# Design review: an antibody Fv against a Roadblock/LAMTOR2 domain protein

The target was a Roadblock/LAMTOR2 domain-containing protein from unclassified Acidobacteriota.

Target sequence: MRSVLQEVLDRIPGSLGAAVVGLDGIPVEKVSARPGFSIDLASAEAIGVIKRAVASMRDRPAGDLEELSITGKSGLTVLRALGSDYYLCVVVGPDGIPGRARYEAWRAGLQLQEAIG

Starting Fv: VH: EVQLVESGGALVQPGRSLRLSCAASGFNLIFYTMHWVRQAPGKGLEWVSGIRPGSIIIGYADSVKGRFTISRDNAKNSLYLQVNSLRAEDTALYYCVKRPRVDRNGKMLPGSSGYWGQGTLVTVSS VL: DIVMTQFPLSLPVTPGEPASISCRSSQSLLNSDGNNYLDWYLQKPGQSPQLLIYLASNRASGVPDRFSGSGSGTDFTLKISRVEAEDVGVYYCMQSLKLPTFGQGTRLEIK

Co-folded model of the target and the binder:
Amino acid sequence: MRSVLQEVLDRIPGSLGAAVVGLDGIPVEKVSARPGFSIDLASAEAIGVIKRAVASMRDRPAGDLEELSITGKSGLTVLRALGSDYYLCVVVGPDGIPGRARYEAWRAGLQLQEAIG
Amino acid sequence: EVQLVESGGALVQPGRSLRLSCAASGFNLIFYTMHWVRQAPGKGLEWVSGIRPGSIIIGYADSVKGRFTISRDNAKNSLYLQVNSLRAEDTALYYCVKRPRVDRNGKMLPGSSGYWGQGTLVTVSS
Amino acid sequence: DIVMTQFPLSLPVTPGEPASISCRSSQSLLNSDGNNYLDWYLQKPGQSPQLLIYLASNRASGVPDRFSGSGSGTDFTLKISRVEAEDVGVYYCMQSLKLPTFGQGTRLEIK
Repeated sequence: MRSVLQEVLDRIPGSLGAAVVGLDGIPVEKVSARPGFSIDLASAEAIGVIKRAVASMRDRPAGDLEELSITGKSGLTVLRALGSDYYLCVVVGPDGIPGRARYEAWRAGLQLQEAIG
Repeated sequence: EVQLVESGGALVQPGRSLRLSCAASGFNLIFYTMHWVRQAPGKGLEWVSGIRPGSIIIGYADSVKGRFTISRDNAKNSLYLQVNSLRAEDTALYYCVKRPRVDRNGKMLPGSSGYWGQGTLVTVSS
Repeated sequence: DIVMTQFPLSLPVTPGEPASISCRSSQSLLNSDGNNYLDWYLQKPGQSPQLLIYLASNRASGVPDRFSGSGSGTDFTLKISRVEAEDVGVYYCMQSLKLPTFGQGTRLEIK
């Protein structure tokens, strides 16, 4: 579990942290790339956004939420569903490459989903 | 096949310590809320302690606070209860309990049902 | 701590008849997510407890239709529409909104 998250950070230049997060916004497992970055805070904020996104997608033809990414001036966050009760949260700094982050989150998501069951 | 196998219960004198273990198989323990629940002979159920997914401890019953410590070892897929300064009133069958996973709507996820082990007996007697 | 009170504590029933067990909590178990954090367990003679009802009204996998849970806030009921011999045992309610606590148990027996 932690080794999969660490590999995500190793494969994404500029990554700040990664976590598997429950619906309560609290990480089950986490890794940080540098001191001072709070993956806990990012995870809590991310789950708040996820809940609103899921609500807005209810009754829509697109089906269940699989991925959400948030890009801003200070970096990006990729959120990937791991079933219906967990999410992979990957946070990358301002110089990060969104496509790389989304690809690595997808790839790690396959391994994490298998571990979750 | 989900299994929970408790061990470490014994007959001990007051003031002694034991380490109770719960070996889990058929699921990854870190993703489930787990509890220790005890039942004194001829008595009802008493929640002792619990741990949320990951390593976040829910807490302890007042009767054991400060004496008992819950933990888990993800590599061994095992839950533990360190029981210190044992008293006669701690005599009970100690169950390891897996709670089901539910989605945001309160529906149980397939394959995530709850389960109770068969328990390990702790007897504290002079 | 939230105190859970069950009644009756002893419930003799005739097979085929309905049975009803009440559980009252000292505080509301209704969470902001709309769920009541109340479970029902059955401990059959010589066995570990098993989950019957979770979140007040949802039957656990494999639990027969004759079991149903209802209630909200502080008052909850477990109903068995037609009691069978295999339903004998002790029924417990448990809240998990705060640090979990159990009711005293209701012993269901065939008379």

All structures and binding outcomes described here were computed, and none was measured in an experiment.

## CDR-H3 beside target V54 and D85

The first variant, H:R104L, ranked far lower than the starting design. (H: and L: mark the binder's heavy and light chains, target residues have no prefix, and each chain is numbered sequentially.) H:R104 had rested against V54, on a target helix. Leucine might seem a natural partner for valine, but it is shorter than arginine and uncharged, and this variant could not be placed reliably on the target. The original contact alone did not explain so large a drop.

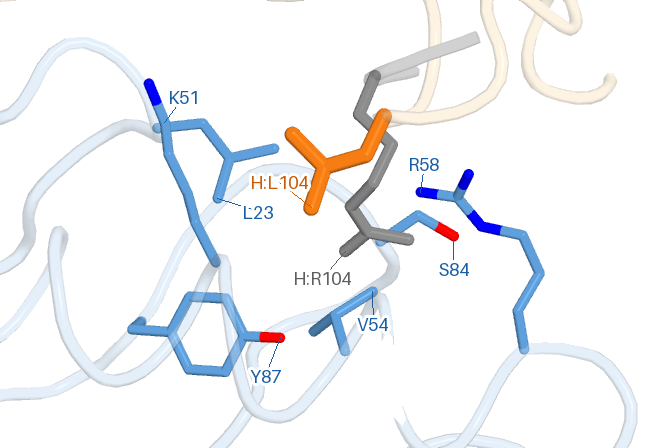
The H:R104L edit is shown near target L23, K51, V54 and R58, with the old side chain in gray, the new one in orange and target residues in blue. Each close-up shows one of several predicted models, with close polar atoms joined by dashes; the discussion ignores those that don't recur across predictions.

H:L109F, further along the same loop, was predicted to destabilize the complex severely. The leucine had lain against target loop residue D85, whereas the phenylalanine variant had no dependable binding geometry. A larger, rigid ring may have been hard to accommodate beside that loop.

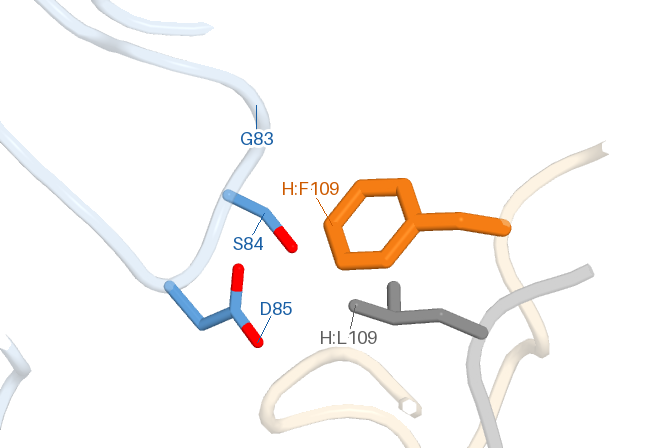
H:L109F is shown beside target G83, S84 and D85.

## CDR-H2 and CDR-H1 around target D24, I26 and V28

With H:R52H, the modelled interaction became much weaker. H:R52 in CDR-H2 had formed a salt bridge with target D24. Histidine is shorter and mostly uncharged at neutral pH, so it probably could not replace that pairing, although the resulting complex was too uncertain to show its contacts.

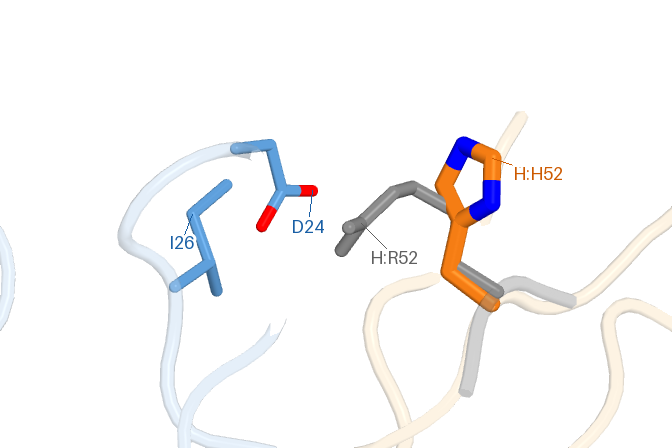
H:R52H is overlaid on the earlier design's pose, with target D24 and I26.

H:I56R outperformed the starting design in silico. The isoleucine had made a nonpolar contact with target I26. Arginine kept that contact and added a salt bridge to target D24. Its hydrocarbon stem and charged tip plausibly suited a patch where a hydrophobic residue sits next to an acidic one. The edit was carried forward in the best design so far.

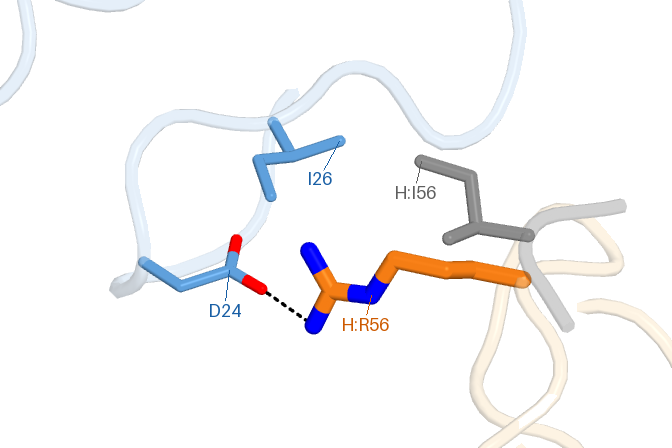
H:I56R is shown with target D24 and I26.

The next variant combined H:F31Y with H:G54E and ranked far below the best design so far. H:F31 in CDR-H1 had nestled among target M1, V28, Y86 and I116, with a backbone hydrogen bond to Y86, while H:G54 in CDR-H2 had only grazed target V28. No trustworthy arrangement emerged for the pair. Tyrosine may have pushed a hydroxyl into a largely nonpolar site, or glutamate may have brought bulk and negative charge too near target D24. The two effects could not be separated.

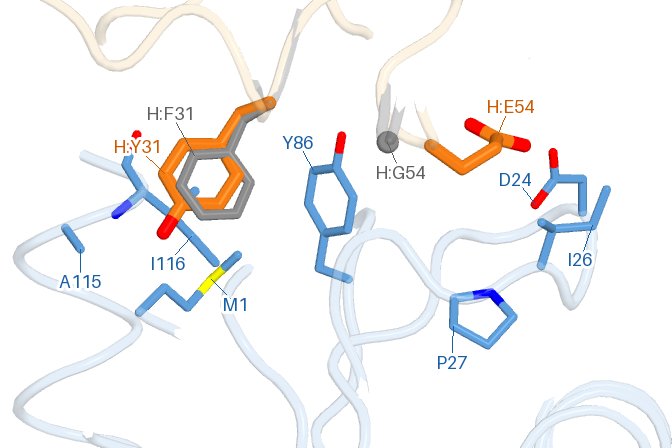
H:F31Y and H:G54E are overlaid on the earlier design's pose, near target M1, D24, I26, Y86 and I116.

## The target loops around D85 and I26

H:L109I was predicted to stabilize the complex and joined H:I56R in the best design so far. Both leucine and isoleucine lay against target D85, so the contacts did not explain the gain. Isoleucine has the same size but branches closer to the backbone, which may have improved the local fit without the bulk of the phenylalanine tried earlier.

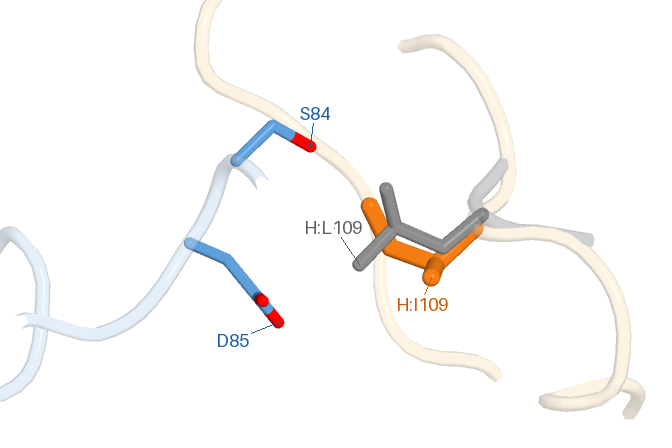
H:L109I is shown beside target S84 and D85.

Together, H:G54T and H:D103E underperformed by a wide margin in silico. Where glycine had brushed target V28, threonine settled against target I26. In CDR-H3, H:D103 had made only glancing contact with target L23 and S84, and the longer glutamate pressed against S84 and hydrogen-bonded to it. Elsewhere, however, H:R56 lost its salt bridge to target D24, and H:R104 lost its contact with target V54. The local gains may have come at the cost of shifting the wider interface, though neither edit could be blamed individually.

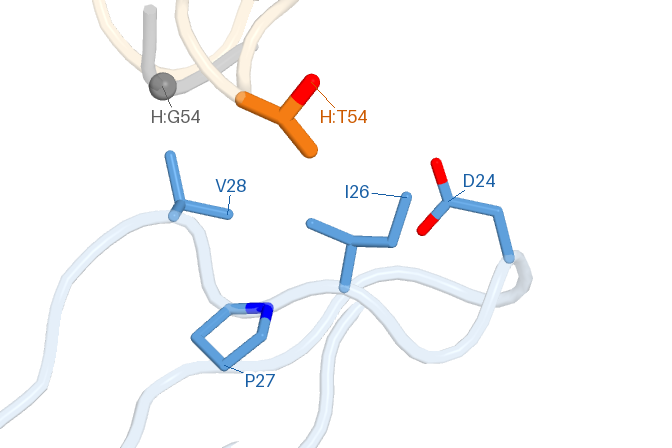
H:G54T is shown with target D24, I26, P27 and V28.

Pairing H:R101S with H:I109E made the modelled interaction far weaker. H:R101 had formed a salt bridge with target D85, leaned on Y86 and hydrogen-bonded to the backbone of I116, while H:I109 had also rested on D85. The variant had no reliable placement. It removed a positive partner of target D85 and introduced a negative charge beside it, and either change could have been costly.

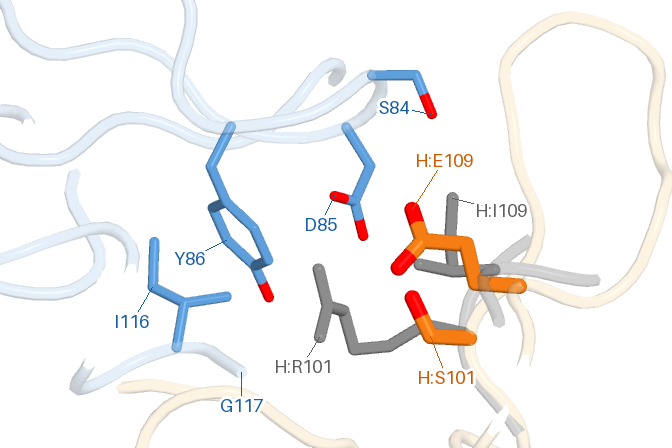
H:R101S and H:I109E are overlaid on the earlier design's pose, near target S84, D85, Y86 and I116.

H:G54P ranked much lower than the best design so far. Glycine's faint contact with target V28 gave way to equally faint contacts with target I26, P27 and V28, which did little to explain the loss. Every variant that replaced this glycine fared badly, suggesting that CDR-H2 needed its small size or backbone freedom. Only proline, however, was tested on its own.

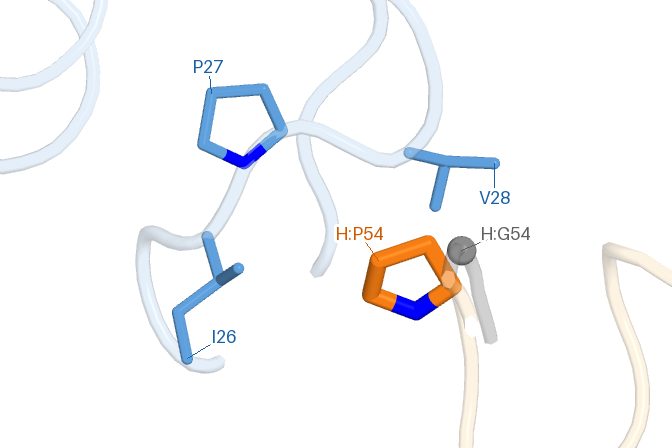
H:G54P is shown next to target I26, P27 and V28.

## CDR-H3 and the target helix bearing K51 and V54

H:R104K left the ranking essentially unchanged and was not kept. Like arginine, lysine lay against target V54 and held a positive charge close to target R58. The exchange apparently preserved both the useful packing and the possible repulsion.

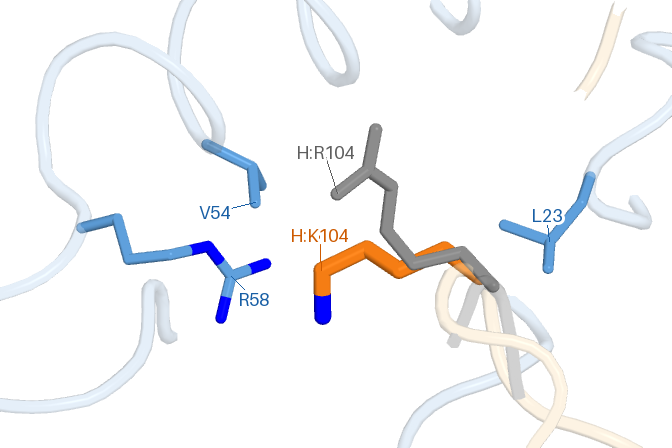
H:R104K is shown with target L23, V54 and R58.

A variant carrying H:R104L and H:N105L ranked higher and became the best design so far. H:L104 retained the contact with target V54, extended it to L23 and K51, and removed the positive charge near R58. H:N105 had made no consistent contact, and its replacement only skimmed target R58. Elsewhere, H:D103 came to rest against target S84, while H:N28 lost its hydrogen bond to the backbone of target A115.

Broader nonpolar packing and relief of repulsion were plausible reasons, yet H:R104L alone had ranked far lower in the starting design. This variant also contained H:N105L and the inherited H:I56R and H:L109I. The value of leucine at H:104 therefore seemed to depend on its context, and neither new edit could take sole credit.

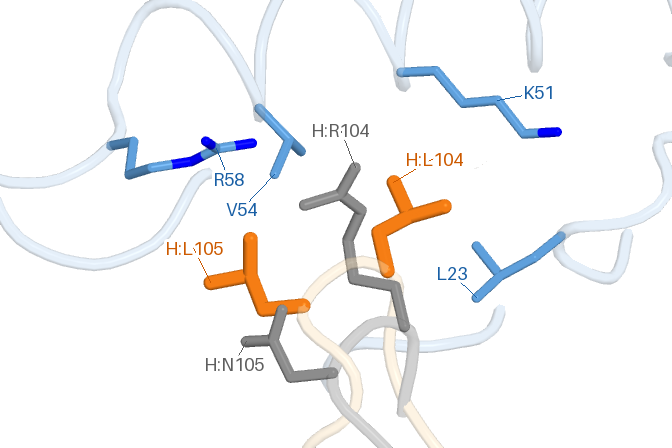
H:R104L and H:N105L are shown with target L23, K51, V54 and R58.

## CDR-H1 and CDR-H3 around target Y86

The modelled interaction weakened with H:F31L. Leucine kept the contacts with target M1, Y86 and I116, along with the backbone hydrogen bond to Y86, but no longer reached V28. Hydrophobic character seemed enough to hold the arrangement, while the larger phenylalanine ring probably filled the site more completely.

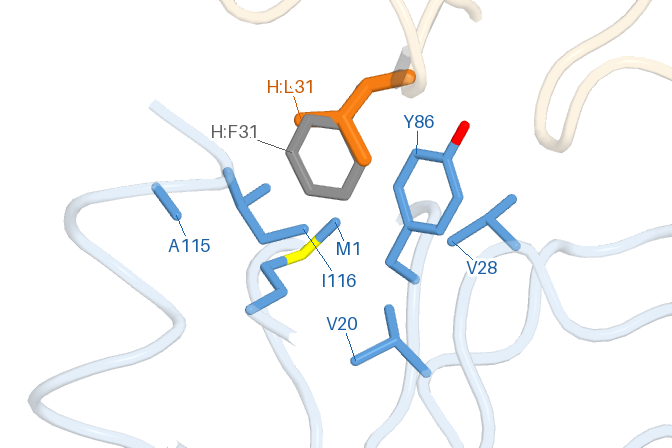
H:F31L is shown among target M1, V20, V28, Y86 and I116.

H:R101N was predicted to destabilize the complex greatly. In the best design so far, the arginine paired with target D85 and lay against Y86. Asparagine is polar but has neither the charge nor the reach of arginine, and the variant's position on the target was too uncertain to assign new contacts.

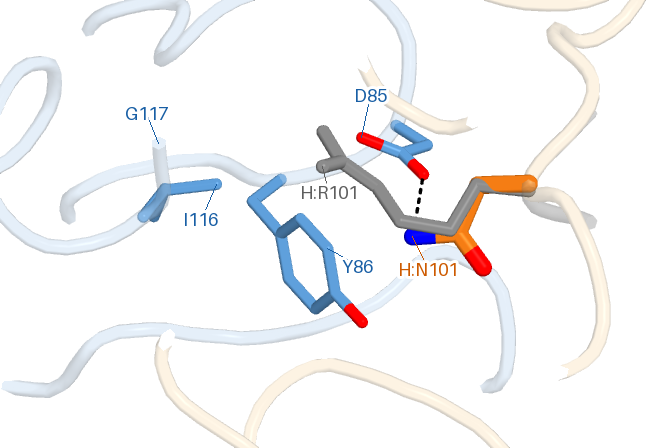
H:R101N is shown near target D85, Y86, I116 and G117.

H:R101L also underperformed heavily in silico, with no well-defined binding geometry. Leucine could in principle have supplied nonpolar contact with target Y86, but no salt bridge to D85. Taken with the serine and asparagine variants, this suggested that the position needed a long, positively charged side chain.

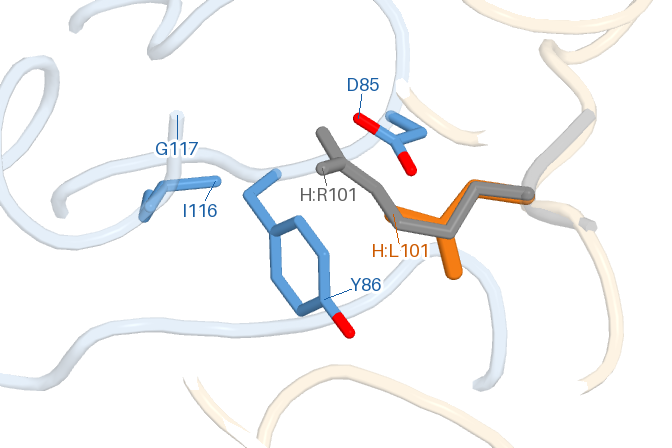
H:R101L is overlaid on the earlier design's pose, with target D85, Y86, I116 and G117.

## Nonpolar contacts near target V54 and V28

H:L104A ranked lower than the best design so far. Alanine still met target L23 and V54 but lost K51, and neighbouring H:L105 gained a contact with V54. That adjustment apparently did not make up for the smaller nonpolar surface at H:104.

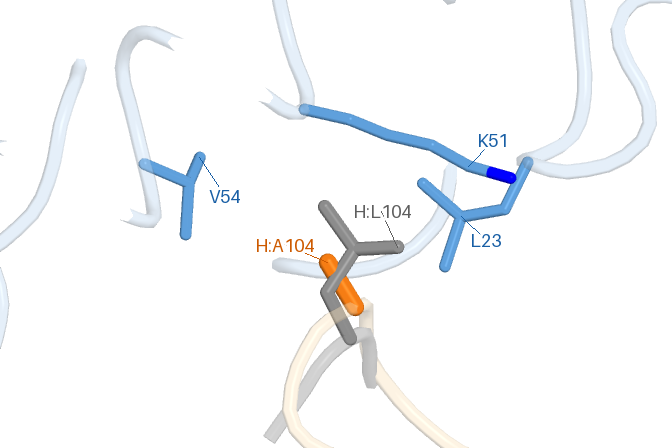
H:L104A is shown with target L23, K51 and V54.

H:L105W weakened the modelled interaction sharply. The leucine had made only marginal contact with target R58, and the tryptophan variant could not be positioned with any certainty. So slight a contact did not account for the result. The bulky ring may have crowded the interface or altered the shape of CDR-H3.

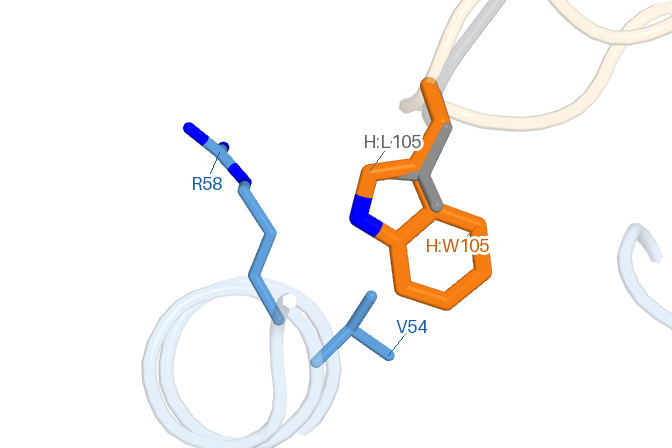
H:L105W is overlaid on the earlier design's pose, near target V54 and R58.

H:F31S ranked far lower than the best design so far. It removed the ring that had sat among target M1, V28, Y86 and I116, and no credible bound arrangement remained. A small polar side chain probably left this hydrophobic patch unfilled, consistent with the milder loss seen for leucine.

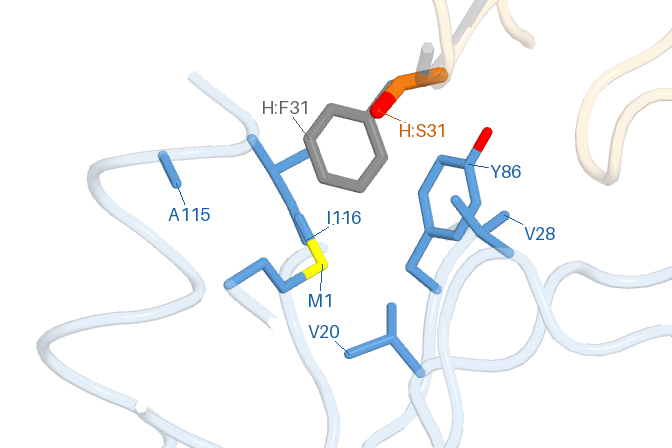
H:F31S is overlaid on the earlier design's pose, among target M1, V20, V28, Y86 and I116.

## The interface as a whole

The best design overall carried H:I56R, H:R104L, H:N105L and H:L109I. It ranked far higher than the starting design, and its interface was predicted with moderate confidence.

Final Fv: VH: EVQLVESGGALVQPGRSLRLSCAASGFNLIFYTMHWVRQAPGKGLEWVSGIRPGSRIIGYADSVKGRFTISRDNAKNSLYLQVNSLRAEDTALYYCVKRPRVDLLGKMIPGSSGYWGQGTLVTVSS VL: DIVMTQFPLSLPVTPGEPASISCRSSQSLLNSDGNNYLDWYLQKPGQSPQLLIYLASNRASGVPDRFSGSGSGTDFTLKISRVEAEDVGVYYCMQSLKLPTFGQGTRLEIK

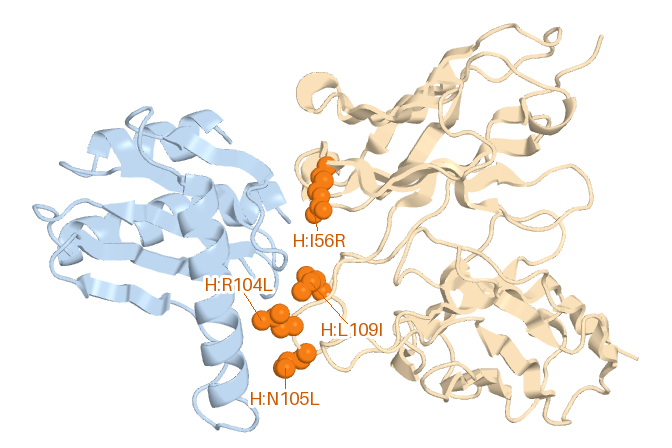
The whole final complex is shown with the target in pale blue, the binder in pale orange and the side chains that differ from the start as orange spheres.

The heavy chain carried the predicted interface, and the light chain was never edited. The predictions favored phenylalanine at H:31 against target M1, V28, Y86 and I116, and arginine at H:101 against target D85 and Y86. They also favored isoleucine at H:109 beside target D85, and leucine at H:104 against target L23, K51 and V54, although that leucine succeeded only alongside the other retained edits. H:I30 and H:D103 added contacts with target V28 and S84, respectively.

In CDR-H2, the predictions favored glycine at H:54 and arginine at H:52 and H:56. H:R56 still lay against target I26 in the final model, but neither arginine's salt bridge to target D24 was among the final contacts, so those pairings were less certain.

The predictions argued against removing the positive charge at H:101, placing large aromatic rings at H:105 or H:109, shrinking H:F31 or H:L104, and replacing H:G54. Every variant that introduced a glutamate also ranked far lower, though each carried a second edit. Overall, they favored closely fitting nonpolar side chains on the target's hydrophobic patches and long, positively charged ones beside its acidic residues.